# Interface mutations in a minibinder against a Parabasalia HPt domain-containing protein

Target, an HPt domain-containing protein from Parabasalia (possibly a single domain of it): MTRESLREEPVIDEEIVEQNLELMDAKFPDELMEEWNVTIIPLIHEVIDNFAKLDDMDCYQKAHKCAGSALQIGANQLGQALRTVSHLRKGGQFEPAKEIMEDVPGYLEAFEKIVAESK

Starting minibinder, 83 residues: PSLEEQIAAIKAEMDEKDARAAALAREQYRRDLREDEERGLAGGERGEELRRFHRSQLFASLGQIWQEVDDEFMERVEEAEAQ

Modelled complex:
């Protein structure tokens, strides 16, 4: 995906969030949000803050883990962006990955706002 | 087909594989909940513990499915790029 197409992605995967609500009576189940808040959000910040210092394999592995967790909880835009960053870094394409990574803090903020409003 | 077209076809195939496996995992979760009710185990604190266990198992399965599918996607993309 491109930087431009990622900006147009829905913030939320509505299908996942509605399935969680139907099956578990919660759009964002505690079992997922605990790992998200304790482990994944700090890891996202580590990737953001240290992006230029992380070598390609380290950045790939960390962004890949964050992407999987984000997509699992319905953070579509954020998850697709982190997935794209992880794939680009694995391929040694630092500059395209950096451009997308510049948008990631905004994607995280957008998702977290929706989570906060759902409480 | 162009490299771009090959990658798009691989992605579509992987997205379908992920969706099918995830749907089966969610169906199993629905079955687990029905079985708890049929066995009279759904009530009270113990019923809530069982539901939390089932949710944890579902989320572990979904995470594993995604990781395996994305790993396969990247492997197939690398193969296409090497040709």
């Amino acid at each position: 995906m491109t930087r431009e197409s990622l900006r147009e992605e829905p913030v939320i995967d509505e299908e996942i969030v509605e399935q969680n609500l139907e099956l578990m009576d919660a759009k964002f189940p505690d079992e997922l949000m605990e790992e998200w808040n304790v482990t994944i959000i700090p890891l996202i910040h580590e990737v953001i803050d240290n992006f230029a210092k992380l070598d390609d394999m380290d950045c790939y592995q960390k962004a890949h883990k964050c992407a999987g967790s984000a997509l699992q909880i319905g953070a579509n835009q954020l998850g697709q962006a982190l997935r794209t960053v992880s794939h680009l870094r694995k391929g040694g394409q630092f500059e395209p990955a950096k451009e997308i990574m510049e948008d990631v803090p905004g994607y995280l903020e957008a998702f977290e706002k929706i989570v906060a409003e759902s409480k | 087909p162009s490299l771009e077209e090959q990658i798009a076809a691989i992605k579509a195939e992987m997205d379908e594989k992920d969706a099918r496996a995830a749907a089966l995992a969610r169906e199993q979760y629905r079955r687990d909940l029905r079985e708890d009710e049929e066995r009279g185990l759904a009530g009270g604190e113990r019923g809530e513990e069982l539901r939390r266990f089932h949710r944890s198992q579902l989320f572990a399965s979904l995470g594993q499915i995604w990781q395996e599918v994305d790993d396969e996607f990247m492997e197939r993309v690398e193969e296409a790029e090497a040709q």

The site is almost entirely helical. One side presents the nonpolar target residues L23, M24 and L32 among the acidic D25, E31 and E35. The surface continues across target G68, S69 and Q72 to an aromatic and basic patch formed by Y60, H64, R83, H87 and K90. The binder meets it with helices 1 and 2.

All structures and effects on binding are computed rather than measured, and reflect how a structure prediction model judges the interface. Each mutant is made from, and compared with, the parent sequence, meaning the best design up to that point.

## The basic patch and the surface around target L23 and M24

The D70→Y change seems to hurt predicted binding severely. Binder D70 forms a salt bridge with target R83 and hydrogen bonds to target H64 and H87, whereas the mutant cannot be placed reliably on the target. A bulky, neutral tyrosine is probably a poor substitute for a compact carboxylate among these partners.

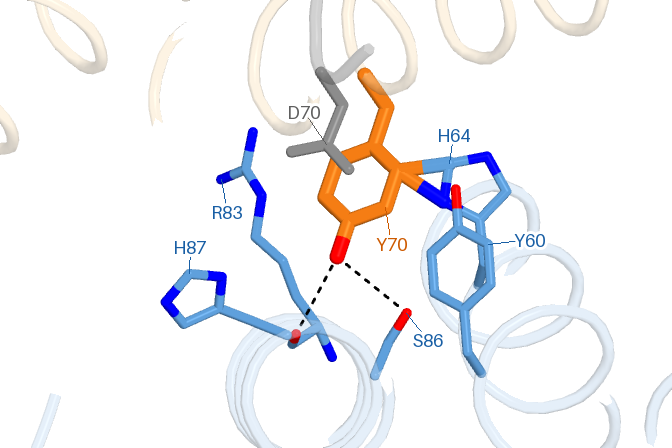
D70→Y beside target Y60, H64, R83, S86 and H87, with the old side chain gray, the new one orange and target residues blue. The close-ups each come from a single predicted structure, whose polar contacts are dashed; the text goes by what most predictions agree on, which may be fewer bonds.

In the R26→L/R30→K/F59→E/L62→T mutant, predicted recognition of the target is far poorer. In the parent sequence, R26 hydrogen bonds to target Q19, R30 rests on target L23, F59 lies against target M24, P29, E31 and L32, and L62 grazes target Q72. The mutant has no dependable binding mode. Glutamate at position 59 would put a negative charge on a nonpolar and acidic surface, a plausible liability, although its effect is not isolated.

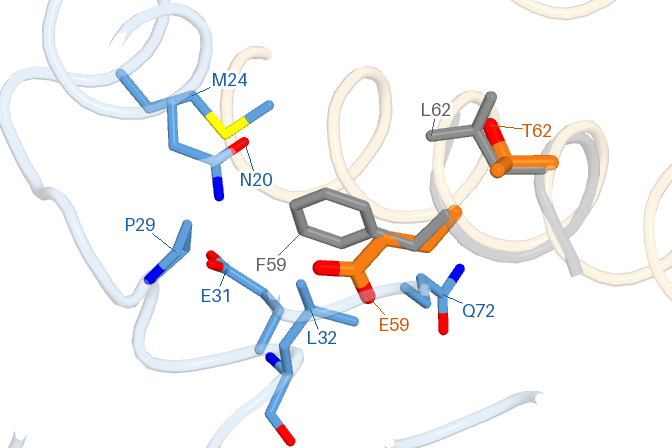
F59→E and L62→T laid onto the earlier design's pose, with target N20, M24, P29, E31, L32 and Q72.

Predicted binding after E68→T is, tentatively, unchanged. Neither side chain keeps a steady contact with the target, which probably explains the tolerance. Binder F73 gains contact with target R83, and binder M74 with target Y60 and K90, without evident benefit. E68 is retained.

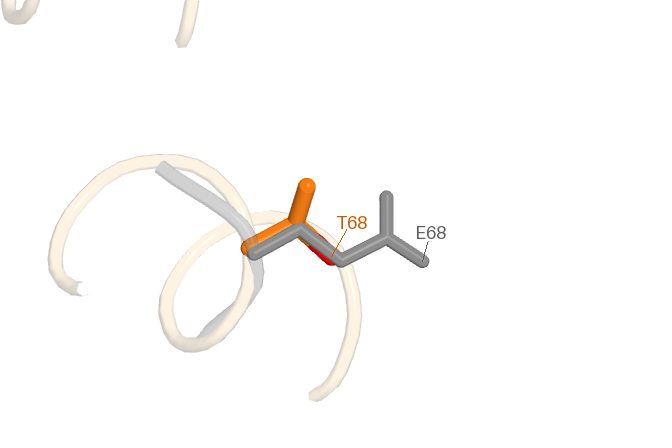
E68→T, with no target residue close enough to be drawn.

The R26→L/H54→R/W66→F/M74→R change seems to do little to predicted binding, although the binder adopts a different pose. Binder W66 covers target H64, A67, G68, L71 and R83, whereas F66 sits against target I16, L71 and Q72. Binder L26 trades the hydrogen bond to target Q19 for packing against L23 and M24, and position 54 has no lasting contact either way. Binder R74 loses the methionine's contact with target H87 and approaches the like-charged R83. Gains and losses may cancel, and the mutations are not kept.

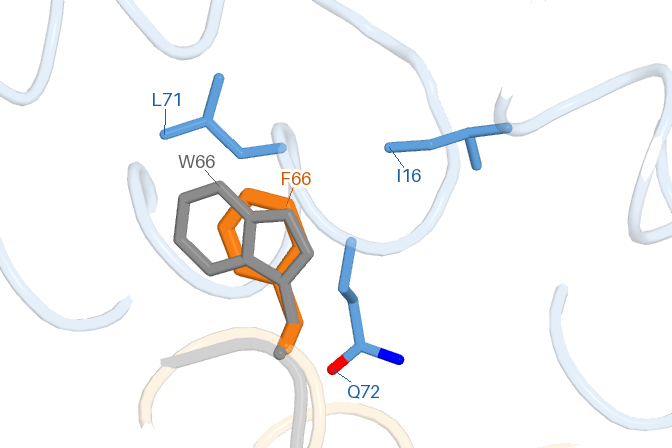
W66→F with target I16, L71 and Q72, the old binder laid onto the new pose.

In the Y29→K mutant, modelled recognition is far poorer. Binder Y29 lies against target L23 and M24, while lysine finds no stable partner. New salt bridges, from binder D15 to target R83 and binder R30 to target E22, do not compensate. This nonpolar surface appears to suit a broad ring better than a flexible, charged chain.

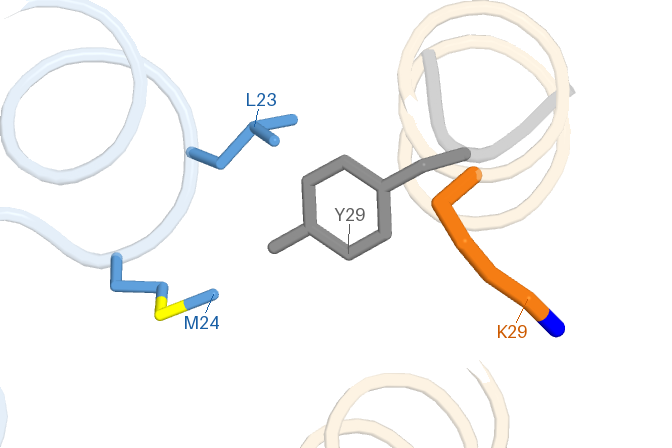
Y29→K beside target L23 and M24.

## Helix 2 across the centre of the site

Predicted binding after R30→L/R55→F/F59→L/W66→I is tentatively reduced. Binder F55 still touches target M24 and E31, but lacks the arginine's hydrogen bond to the M24 backbone and its salt bridge with E31. Binder L59 keeps only the packing against target L32 and a backbone hydrogen bond to Q72. Binder I66 reaches just target L71 and Q72, and binder L30 scarcely meets target L23. Lost polar bonds and reduced coverage may both contribute, despite new hydrogen bonds from binder Q67 to target H64.

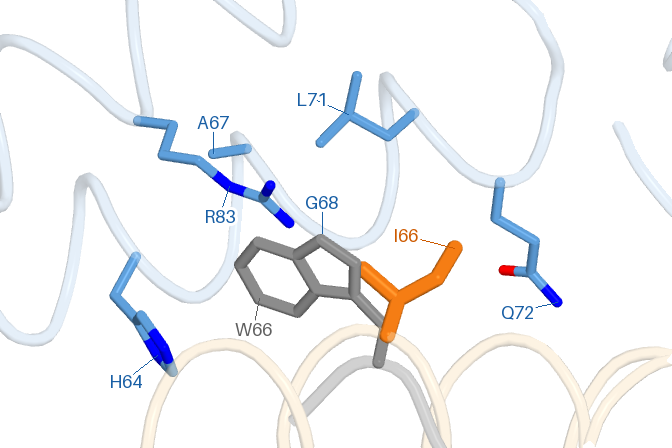
W66→I beside target H64, A67, G68, L71, Q72 and R83.

The A60→H change seems to help predicted binding. Direct contacts do not explain this, since the alanine only brushes target Q72 and the histidine has no steady partner. The neighbours do rearrange: binder F59 leaves target M24 and P29 for E35 and S69, and binder L58 picks up target M24 as binder Y29 releases it. The benefit may therefore come from a reseating of helix 2. H60 enters the parent sequence.

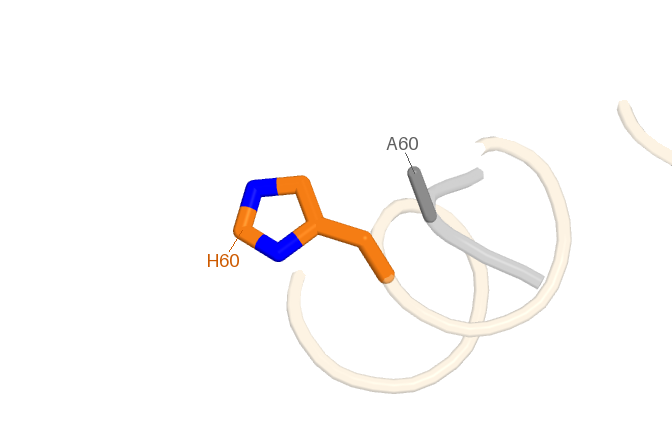
A60→H, with no target residue near enough to be shown.

In the R55→F/W66→I/Q67→Y/M74→Y mutant, predicted recognition is far poorer, and no reliable pose emerges. Besides removing the polar bonds of R55 and the broad ring of W66, the mutations replace binder Q67, which lies on target H64 and K65, and binder M74, which lies on target Y60, H87 and K90. R55→F and W66→I also occur together in an earlier unfavorable mutant, which casts suspicion on them without singling out either.

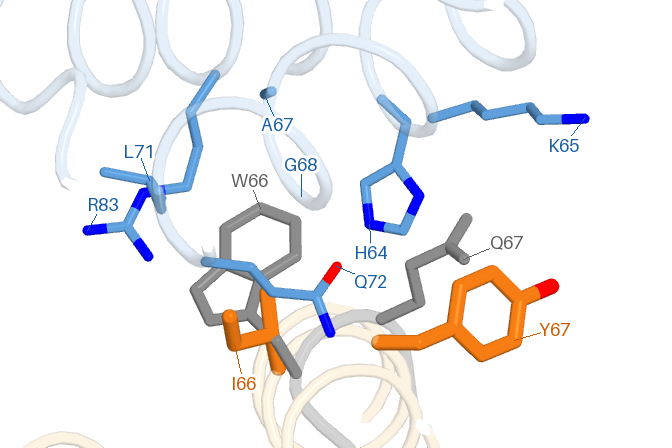
W66→I and Q67→Y with target H64, K65, A67, G68, L71, Q72 and R83.

Computed binding after F59→W is tentatively reduced. Binder F59 occupies a pocket lined by target L32, E35, S69, Q72 and I73. The tryptophan keeps L32 and Q72 but otherwise lies toward target N20 and M24. Binder L58 loses target M24, and binder R55 loses its packing against target E31. In this background, the larger ring apparently settles outside the pocket and disturbs its neighbours.

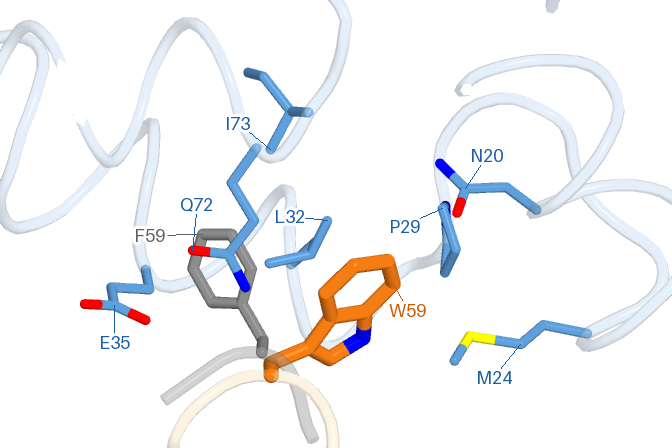
F59→W among target N20, M24, P29, L32, E35, Q72 and I73.

The R52→M/L58→K/F59→L/Q67→M change seems to hurt predicted binding badly. Binder M52 loses the arginine's contact with target E31, and binder K58 gives up target M24 for glancing contacts with E31, L32 and E35. Binder L59 stays in the pocket, reaching target W36 but not Q72 or I73, while binder M67 preserves the glutamine's contacts. Binder Y29 and R55 also let go of target L23 and M24, respectively. Uncovering that nonpolar pair may account for much of the loss.

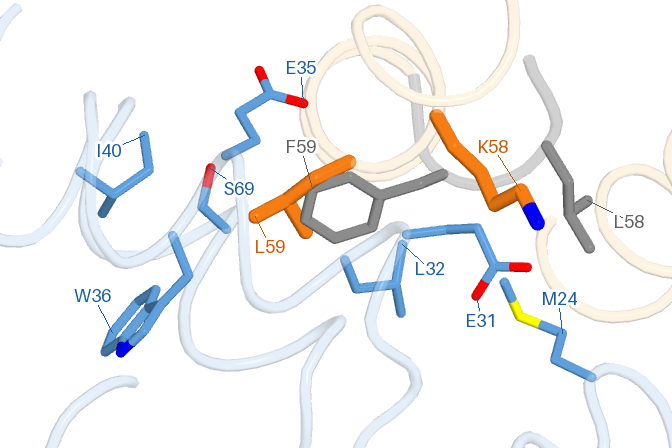
F59→L and L58→K with target M24, E31, L32, E35, W36, I40 and S69.

In the R55→W/F59→H/G63→R/D71→G mutant, modelled recognition is poorer. Where glycine hardly reaches the target, binder R63 adds a salt bridge with target E35 and hydrogen bonds to S69 and Q72. However, binder H59 contacts only target Q72, binder W55 packs without the arginine's polar bonds, and binder G71 loses a hydrogen bond to target Y60. The new polar contacts seem insufficient to offset these losses, whose separate costs are unknown.

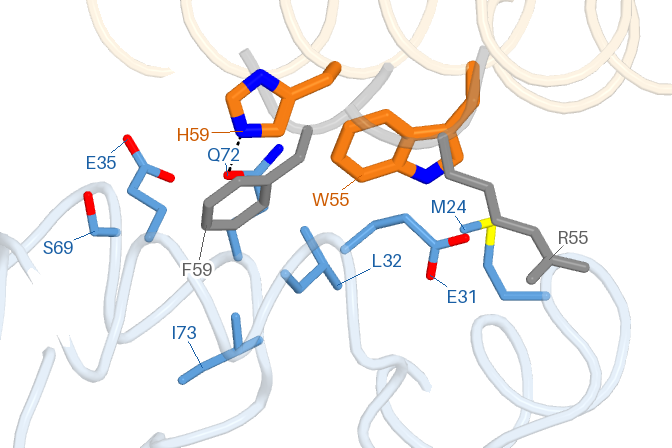
F59→H and R55→W with target M24, E31, L32, E35, S69, Q72 and I73.

## Helix 1 beside target E22 and L23

Predicted binding after R30→E is, tentatively, much reduced. Both side chains rest on target L23, so that contact alone does not explain the result. The charge reversal places a carboxylate near target E22, and repulsion may shift the binder. Consistent with a shift, binder Y29 loses target L23, and binder F59 slips from target E35 and S69 back toward M24 and P29.

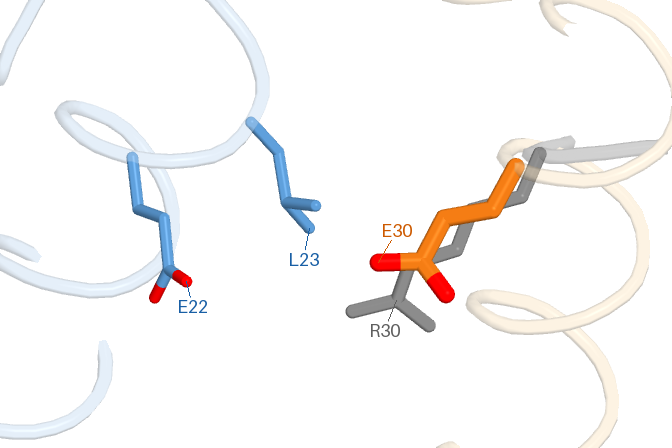
R30→E beside target E22 and L23.

## Helix 2 around target S69 and H64

The G63→S change seems to help predicted binding. Glycine lightly touches target Q72, and serine extends this faint contact to target G68 and S69, too little to explain the gain clearly. Serine is less flexible than glycine and may steady helix 2 while remaining small enough for a close approach. S63 joins H60 in the parent sequence.

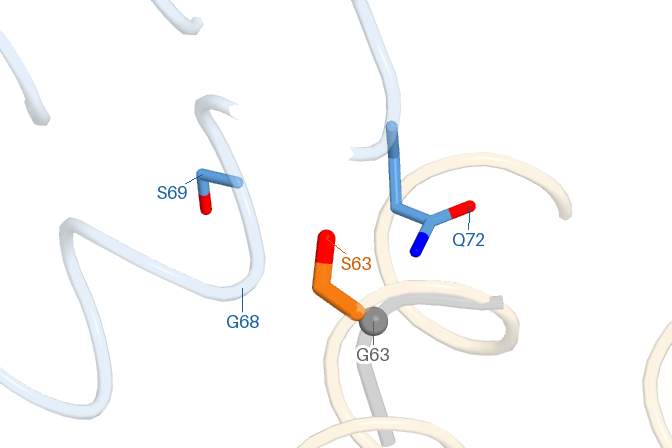
G63→S beside target G68, S69 and Q72.

In the S56→R/F59→W/D71→F/F73→Y mutant, predicted recognition is better. Binder W59 now keeps all the phenylalanine's pocket contacts, extends to target W36 and I40, and hydrogen bonds to the backbone of target S69. Binder R56 lies against target E31, where serine has no steady contact. Binder F71 exchanges a hydrogen bond to target Y60 for packing against K90, and binder Y73 rests on target H87 instead of grazing R83.

All four mutations are carried forward, and none can be credited alone. Because F59→W by itself is unfavorable in an earlier parent sequence, its fit here probably depends on S63, the accompanying mutations or both.

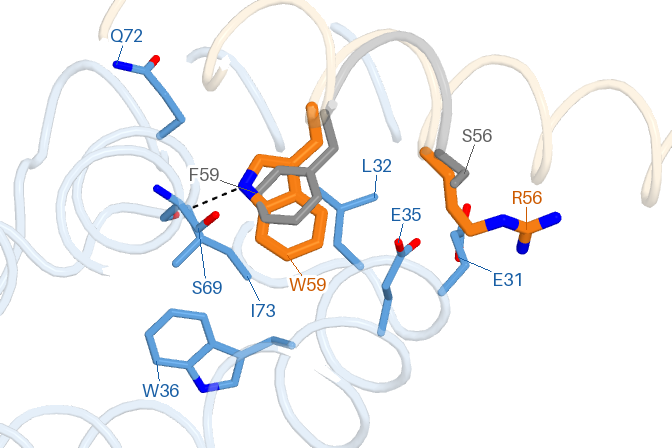
F59→W and S56→R with target E31, L32, E35, W36, S69, Q72 and I73.

Computed binding after W59→I is, tentatively, sharply reduced. Isoleucine lies on target M24, E31 and L32, abandoning most of the pocket and the hydrogen bond to target S69. Binder L58, L62 and Q67 also lose contact with target M24, Q72 and K65, respectively. This single mutation shows that W59 matters in the current background, probably because a short, branched side chain cannot fill the pocket and hold the helix in place.

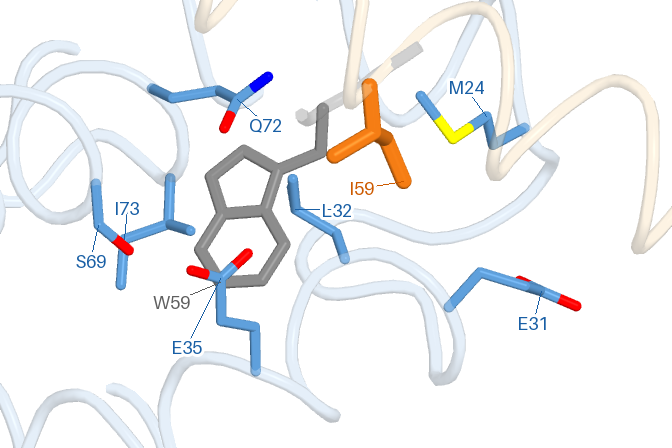
W59→I among target M24, E31, L32, E35, S69, Q72 and I73.

The Q67→P change seems to hurt predicted binding greatly. Binder Q67 lies against target H64 and K65, whereas proline only skims H64. Proline lacks the backbone amide hydrogen needed within a helix and probably distorts helix 2. That would fit the more distant losses: binder Y29 and R55 no longer hydrogen bond to the target backbone at L23 and M24, and R55 loses a salt bridge with target D25. Q67 is retained.

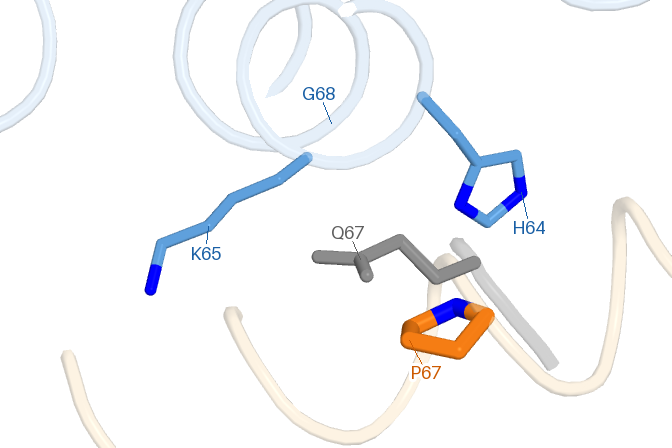
Q67→P beside target H64, K65 and G68.

## The whole interface

The best design overall carries S56→R/F59→W/A60→H/G63→S/D71→F/F73→Y: PSLEEQIAAIKAEMDEKDARAAALAREQYRRDLREDEERGLAGGERGEELRRFHRRQLWHSLSQIWQEVDFEYMERVEEAEAQ

It is predicted to bind far better than the starting design, and its interface is modelled with confidence.

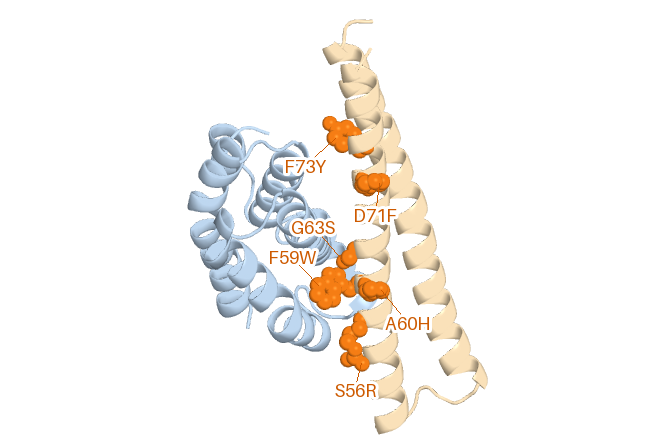
The final complex, with the target pale blue, the binder pale orange and side chains that differ from the start as orange spheres.

The predictions favor a large aromatic residue at binder position 59, seated among target L32, E35, S69 and I73. Tryptophan serves well in the final background, where it also reaches target W36 and I40, but phenylalanine is preferred in the earlier one. Single mutations also support aspartate at binder position 70 for target H64, R83 and H87, and tyrosine at 29 and arginine at 30 over target L23. Histidine at 60 and serine at 63 are favored despite little direct contact.

Support for binder R55 at the acidic edge, L58 on target M24 and W66 across target G68 comes from combined mutations and is less certain, and phenylalanine at 66 is tolerated in a different pose. The predictions disfavor lysine at 29, glutamate at 30, isoleucine at 59, proline at 67 and tyrosine at 70. More generally, they favor keeping the pocket filled and target L23 and M24 covered over trading that packing for extra salt bridges.